The target is imidazole glycerol phosphate synthase subunit HisH from Gammaproteobacteria.

Target sequence: MVPHKQRWIRCRERELFDLIKACTQPVLGICLGMQLLGRRSEESNGVDLLGIIDEDVPKMTDFGLPLPHMGWNRVYPQAGNRLFQGIEDGAYFYFVHSYAMPVNPWTIAQCNYGEPFTAAVHKDNFYGVQFHPERSGAAGAKLLKNFLEM

Starting nanobody, numbered sequentially along the chain: QVQLVESGGGLVQAGGSLRLSCAASRRAGDLKAMAWFRQAPGKEREFVAKIRLDDDGTTYGDSVKGRFTISRDKGKNTVYLQMDSLKPEDTAVYYCAATYLVFERNSADLYVYWGQGTQVTVSS

The predicted pose of the binder on its target:
């Protein structure tokens, strides 16, 4: 049977997840926070996540490029997307991650690192970005401003 | 997984016409754009045409503007490329591509689903 200590920790985590899912205000997950919106993460040995976005978060494929994906890279948003309003197409944002959500129906911005992956997602009131807007200069600041003005 | 199947390629005389089709699998209902790219031997893939699936808005590459028309069946995930006034320079493998986003740019590396391609050969 599951040890009492492990069951208690899982109950606490489940209650937090339920509270997050019940939130009706705009929510922005950053980096790991975006990945938590997914269904299941390979980073945590297949642990179930919030499941708000019906997509897994696998480890990125090694295309002879170093992991983690670390540094500045171009982000290509959905044309007319409100979160990216006033930010140039292909603007640079700062990344540091080894796991990435594949491109899926809720993807609102893409980045390429050997292959395309989800740089940002949106479903209902939940937004997520894989990059670090707080480390991404003027483009990151504009994105955060756009989110706060929603 | 979305699967894309092209058809309609072949050999045609310069000045002639061809119509390409691209059928997307029924699980493709969330796609937002479908496009045609082409690749001649030794060259990079070139953007040909794009159609937005929400409003049927179209965009064309400069080399085909006025000669090619992209269209689709309403309610179906099938896209067509009508190619008129064909030139030998249009000879290439034509690829259908699809994605979940409508990008401002038309780069091939932004498309996540690809067909296997259909050969179009335009003879002098």
């Amino acid at each position: 049977m599951v040890p009492h200590k492990q069951r208690w920790i899982r109950c606490r985590e489940r209650e937090l997840f339920d509270l997050i899912k019940a939130c009706t205000q705009p929510v922005l997950g950053i980096c790991l926070g975006m990945q938590l919106l997914g269904r299941r993460s390979e980073e945590s040995n297949g642990v179930d996540l919030l499941g708000i976005i019906d997509e897994d978060v696998p480890k990125m494929t090694d295309f002879g490029l170093p992991l983690p994906h670390m540094g500045w890279n171009r982000v290509y948003p959905q044309a007319g997307n409100r979160l990216f309003q006033g930010i140039e197409d292909g603007a640079y944002f700062y990344f540091v991650h080894s796991y990435a959500m594949p491109v899926n129906p809720w993807t609102i911005a893409q980045c390429n690192y050997g292959e395309p992956f989800t740089a940002a997602v949106h479903k209902d009131n939940f937004y997520g970005v894989q990059f670090h807007p707080e480390r991404s200069g003027a483009a990151g600041a504009k994105l955060l401003k756009n989110f706060l003005e929603m | 997984q979305v699967q894309l199947v092209e058809s309609g390629g072949g050999l045609v005389q310069a000045g002639g016409s061809l119509r390409l089709s691209c059928a997307a699998s029924r699980r493709a209902g969330d796609l937002k754009a479908m496009a045609w790219f082409r690749q001649a031997p030794g060259k990079e893939r070139e953007f040909v045409a794009k159609i937005r699936l929400d409003d049927d808005g179209t965009t064309y590459g400069d080399s085909v503007k006025g000669r090619f028309t992209i269209s689709r069946d309403k309610g179906k995930n099938t896209v067509y490329l009508q190619m008129d006034s064909l030139k030998p320079e249009d000879t290439a493998v034509y690829y259908c591509a699809a994605t979940y986003l409508v990008f401002e740019r038309n780069s091939a590396d932004l498309y996540v689903y690809w067909g296997q391609g259909t050969q179009v050969t335009v003879s002098s």

All structures and binding effects described here are computed, and none has been measured.

The first design makes two swaps in the binder's CDR3, Y100->F and L110->I, and predicted affinity decreases sharply. In the starting nanobody, Y100 rests against target V103, N104 and P105, while L110 lies against target Y76 and forms a backbone hydrogen bond with target Q110. Although both swaps are conservative, the variant cannot be placed reliably, and neither swap can be blamed alone. The starting nanobody remains the baseline.

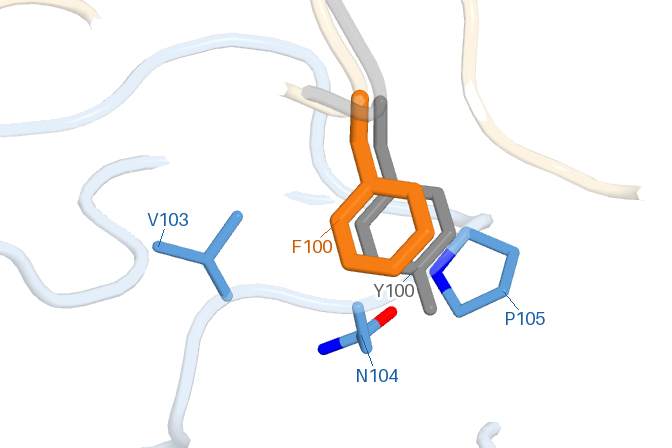
Binder Y100->F beside target V103, N104 and P105, with the old side chain in gray, the new one in orange and target residues in blue. Throughout, dashed lines are the polar contacts of just the one model drawn; only those that persist from model to model count as bonds in the text.

Pairing F103->S with L110->V in CDR3 is predicted to destabilize the complex greatly. Both original side chains contact Y76 on a target strand, and binder F103 also reaches target Q110. Smaller residues may leave that tyrosine poorly covered, but there is no dependable pose to check this against.

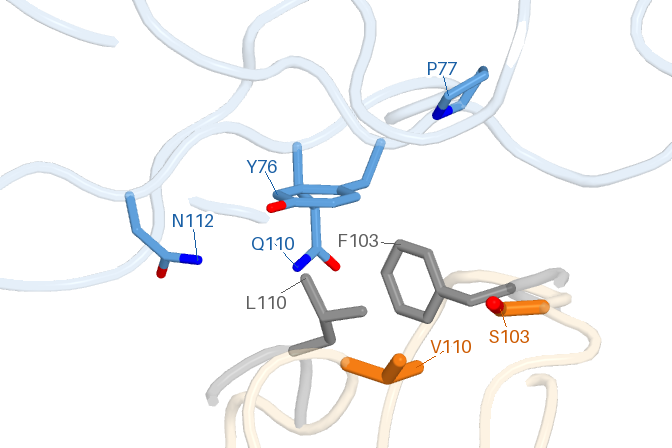
Binder L110->V and F103->S near target Y76, P77, Q110 and N112.

On its own, Y100->V comes out behind in the prediction. Where tyrosine lies along the target loop from V103 to P105, valine only grazes target Q78, V103 and N104. A short, branched side chain probably cannot replace the broad face of the ring.

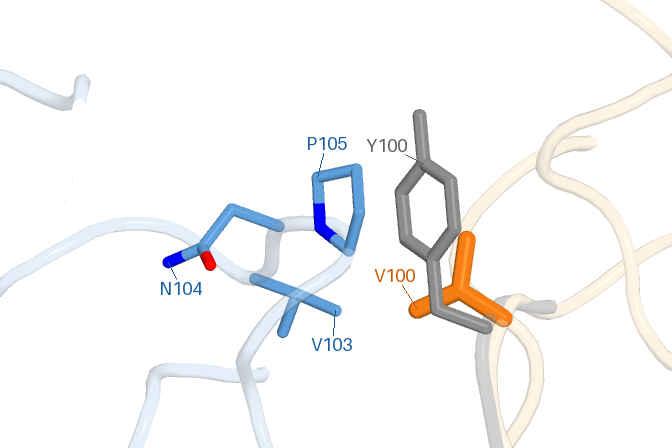
Binder Y100->V beside target V103, N104 and P105.

The single swap F103->L leaves predicted affinity essentially unchanged. Leucine keeps the contact with target Y76 but gives up target Q110, which gains a hydrogen bond from binder T99. Binder E104 also loses contact with target A79. The ring appears dispensable here, though the swap is not adopted.

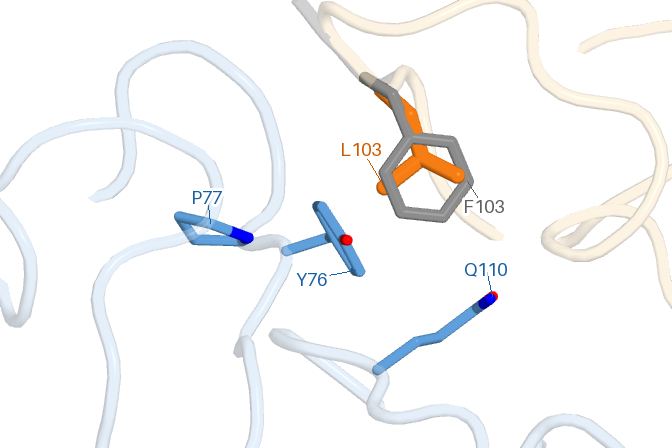
Binder F103->L with target Y76, P77 and Q110.

With D109->F in CDR3, predicted affinity increases. The aspartate only skims target N112 and P116, whereas phenylalanine settles against target Y76 and makes a backbone hydrogen bond with target N112. Trading a little-used charge for a ring beside the tyrosine plausibly explains the gain. This design becomes the baseline.

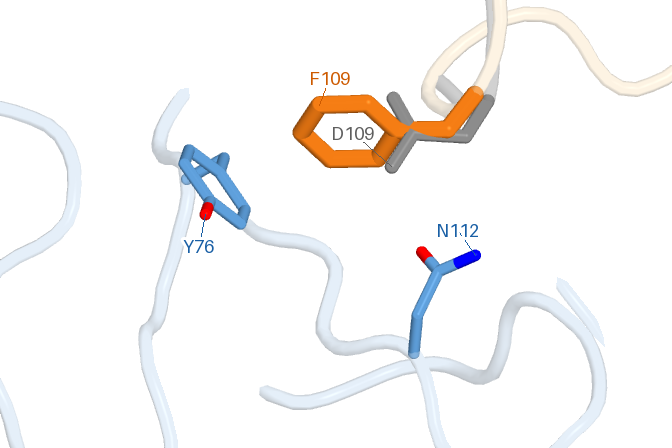
Binder D109->F with target Y76 and N112.

Combining F109->I and L110->D puts the design far behind in the prediction. Isoleucine touches target N112 and aspartate hardly reaches target Q110, so neither retains target Y76. The backbone hydrogen bond from binder V102 to target Q78 also disappears. Lost nonpolar cover over the tyrosine is a likely cause, although the swaps are not separated.

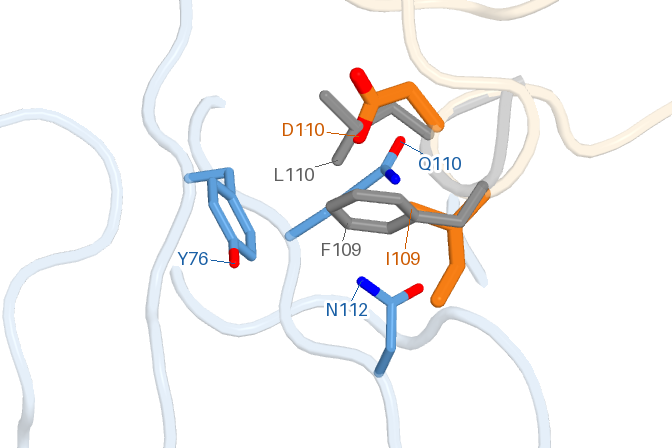
Binder F109->I and L110->D near target Y76, Q110 and N112.

A33->T in CDR1, together with L101->I and V102->N in CDR3, is predicted to stabilize the complex. Binder position 33 has no persistent target contact before or after. I101 keeps target Q78 and T107 but lacks leucine's contacts with I108, A109 and Q110, while N102 preserves the main-chain hydrogen bond to target A79. These contacts do not explain the gain, and no single swap can take the credit. All three enter the baseline.

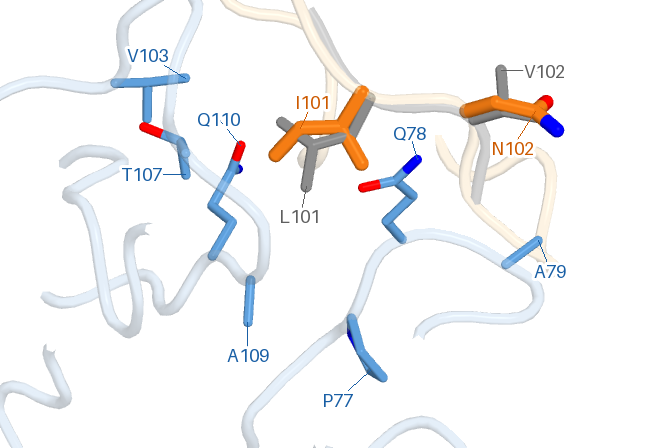
Binder L101->I and V102->N among target residues including Q78, A79, T107, A109 and Q110.

Predicted affinity decreases with the CDR3 swap V112->P. Valine contacts target V103 and P116, and proline here keeps only V103. Binder L110 regains a backbone hydrogen bond to target Q110 that the baseline lacks, but this apparently does not compensate. The baseline keeps valine.

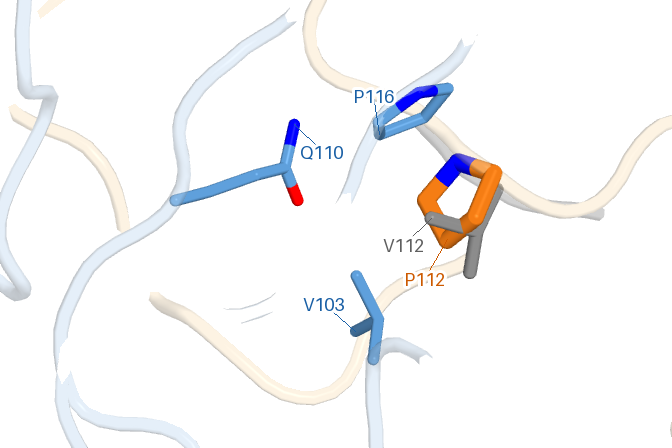
Binder V112->P with target V103, Q110 and P116.

The CDR3 swaps R105->S, L110->W and V112->F are together predicted to destabilize the complex severely. In the baseline, binder R105 leans on target Y76 and holds target D89 through a salt bridge and a hydrogen bond to its backbone. Serine cannot supply that charge or reach, and the larger rings at 110 and 112 may crowd the interface. Both explanations are tentative, since the variant has no reliable placement.

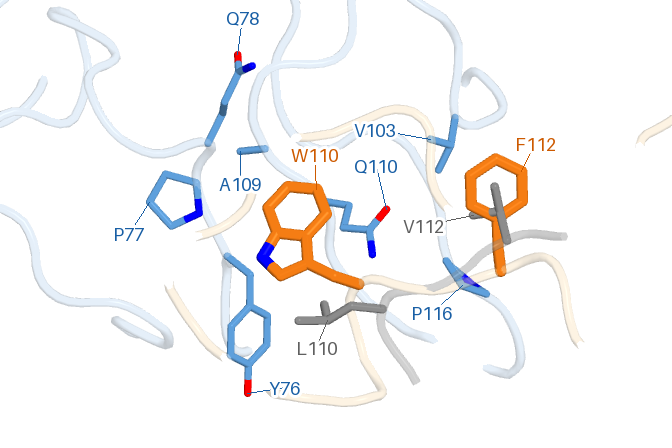
Binder L110->W and V112->F among target residues including Y76, V103, Q110 and P116.

A design with K32->R in CDR1 and the reversions N102->V and F109->D comes out behind in the prediction. Binder position 32 stays at the fringe of the interface, and V102 engages target Q78 while keeping its bond to A79. D109, however, gives up target Y76 and the backbone hydrogen bond to target N112. Given the earlier result for D109->F alone, this loss probably outweighs the contacts gained by binder T99 and I101.

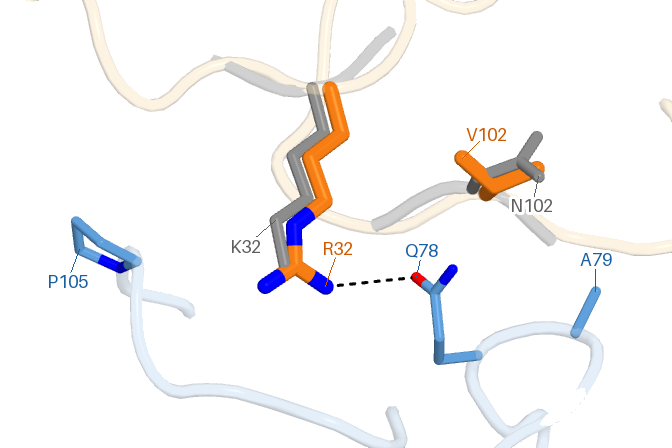
Binder N102->V and K32->R near target Q78, A79 and P105.

When L110->T is the only swap, predicted affinity decreases. Threonine loses leucine's contact with target Y76 and merely brushes target Q110, although binder F109 gains a backbone hydrogen bond to that glutamine. This suggests that the length and nonpolar surface of leucine matter beside the tyrosine.

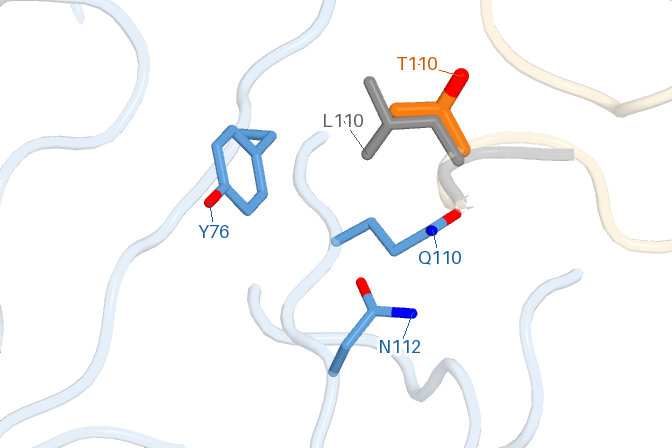
Binder L110->T with target Y76, Q110 and N112.

Made together, F103->L and V112->P come out ahead in the prediction. Binder L103 has only slight contact with target Y76 and Q110, while P112 now meets both target V103 and P116. Elsewhere, binder T99 hydrogen-bonds to target Q110, and R27 in CDR1 gains a salt bridge with target E55 and a hydrogen bond to the backbone of target D54. Leucine alone is neutral in the starting nanobody and proline alone is unfavorable in this baseline, so the pair may let CDR3 settle differently. Both swaps join the baseline.

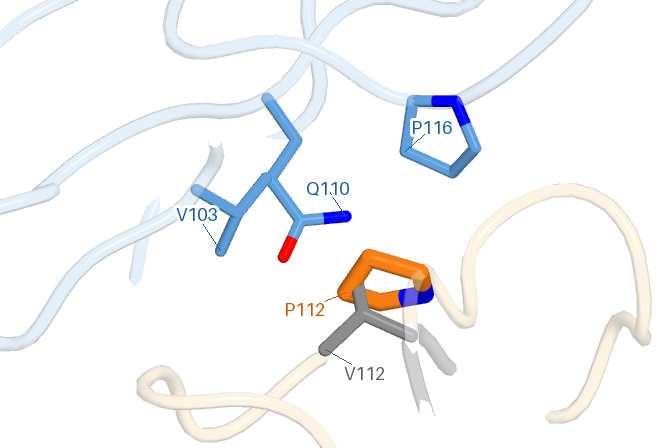
Binder V112->P beside target V103, Q110 and P116.

R27->K in CDR1 plus T99->H in CDR3 is predicted to destabilize the complex. Histidine keeps the hydrogen bond to target Q110, although binder I101 loses the contact it makes there in the current baseline. Lysine holds neither target D54 nor E55. Positive charge alone may not replace arginine's reach and hydrogen bonding, but histidine could also contribute to the loss.

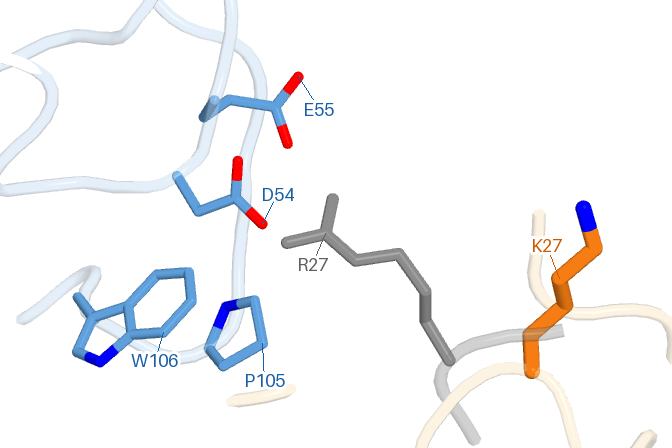
Binder R27->K with target D54, E55, P105 and W106.

With Y100->K and F109->Y, predicted affinity decreases steeply. Lysine still lies along target V103, N104 and P105, and Y109 keeps phenylalanine's contacts while adding a hydrogen bond to target Y76. The local contacts therefore do not explain the drop. Binder R27 does lose target D54 and E55, and binder E104 loses contact with target D89, which may reflect a wider shift caused by either swap.

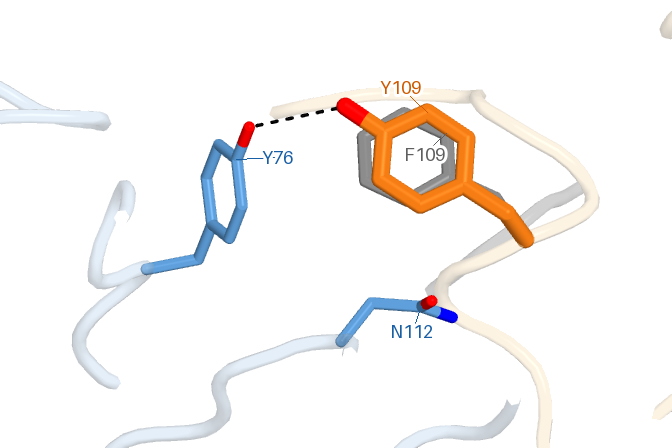
Binder F109->Y with target Y76 and N112.

The CDR3 combination of T99->V, I101->V and Y111->S falls far behind in the prediction. Valine at 99 lacks the hydroxyl available for bonding to target Q110, and valine at 101 shortens a side chain that meets target Q78, T107 and Q110. Binder Y111 only skims target P116 but might support the loop's shape. No trustworthy pose emerges to distinguish these possibilities.

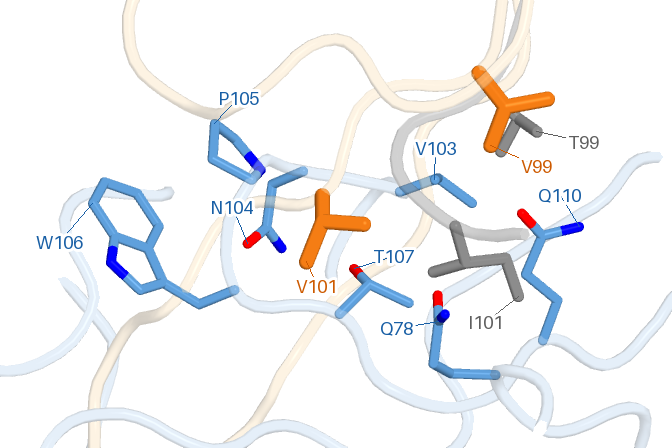
Binder I101->V and T99->V, laid onto the baseline's pose, near target residues including Q78, T107 and Q110.

Restoring two starting residues through I101->L and L103->F is predicted to destabilize the complex strongly. L101 adds contacts with target I108 and A109, and F103 again lies against target Y76 and Q110. Meanwhile, binder F109 loses its packing against target N112, and binder E104 its contact with target D89. The restored side chains may displace their neighbors, but the contacts do not readily explain so large a loss. Neither swap is kept.

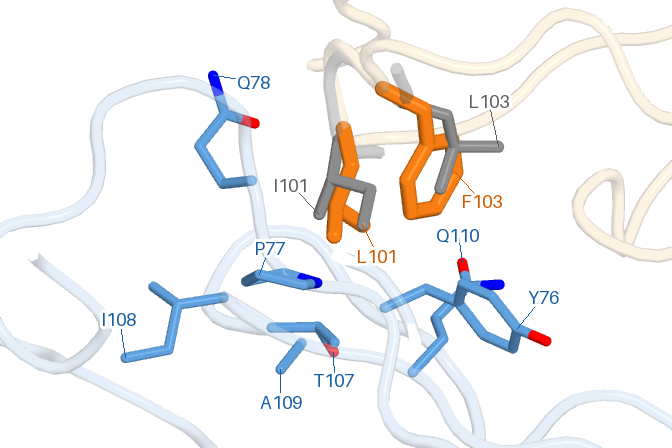
Binder I101->L and L103->F among target residues including Y76, Q78, I108, A109 and Q110.

The best design overall carries A33->T, L101->I, V102->N, F103->L, D109->F and V112->P. It comes out far ahead of the starting nanobody in the prediction, and its interface is modelled with confidence.

Final sequence: QVQLVESGGGLVQAGGSLRLSCAASRRAGDLKTMAWFRQAPGKEREFVAKIRLDDDGTTYGDSVKGRFTISRDKGKNTVYLQMDSLKPEDTAVYYCAATYINLERNSAFLYPYWGQGTQVTVSS

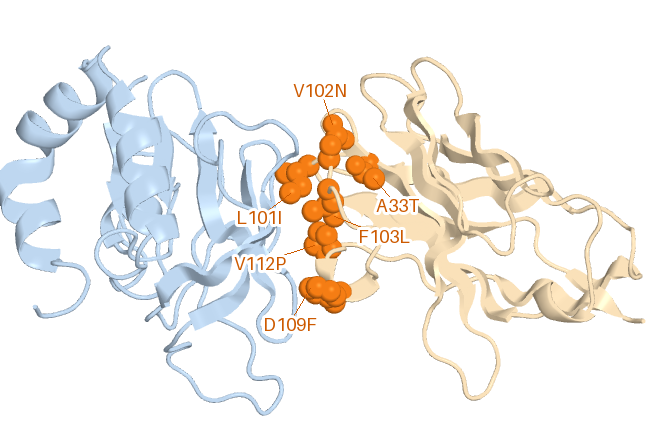
The whole final complex, with the target in pale blue, the binder in pale orange and side chains that differ from the start as orange spheres.

The predictions favor a binder whose CDR3 surrounds target Y76, with phenylalanine at 109 and leucine at 110, both supported by single swaps. These positions also make backbone hydrogen bonds to target N112 and Q110, respectively. Tyrosine is favored at binder position 100, against the target loop from V103 to P105. The modelled polar anchors are binder R105 at target D89, binder R27 at target D54 and E55, binder T99 at target Q110, and the backbone of binder N102 at target Q78 and A79, although none is tested in isolation. Binder I101, L103 and P112 are favored in combination, and proline is unfavorable when introduced without leucine at 103.

The predictions argue against aspartate at binder position 109, short polar residues at 110 and a small side chain at 100. Every design that replaces binder Y100 or L110 falls behind, even with conservative swaps, though most of these designs change several residues. Added contacts are not a sufficient guide on this target, where the value of a side chain appears to depend on how the rest of CDR3 sits.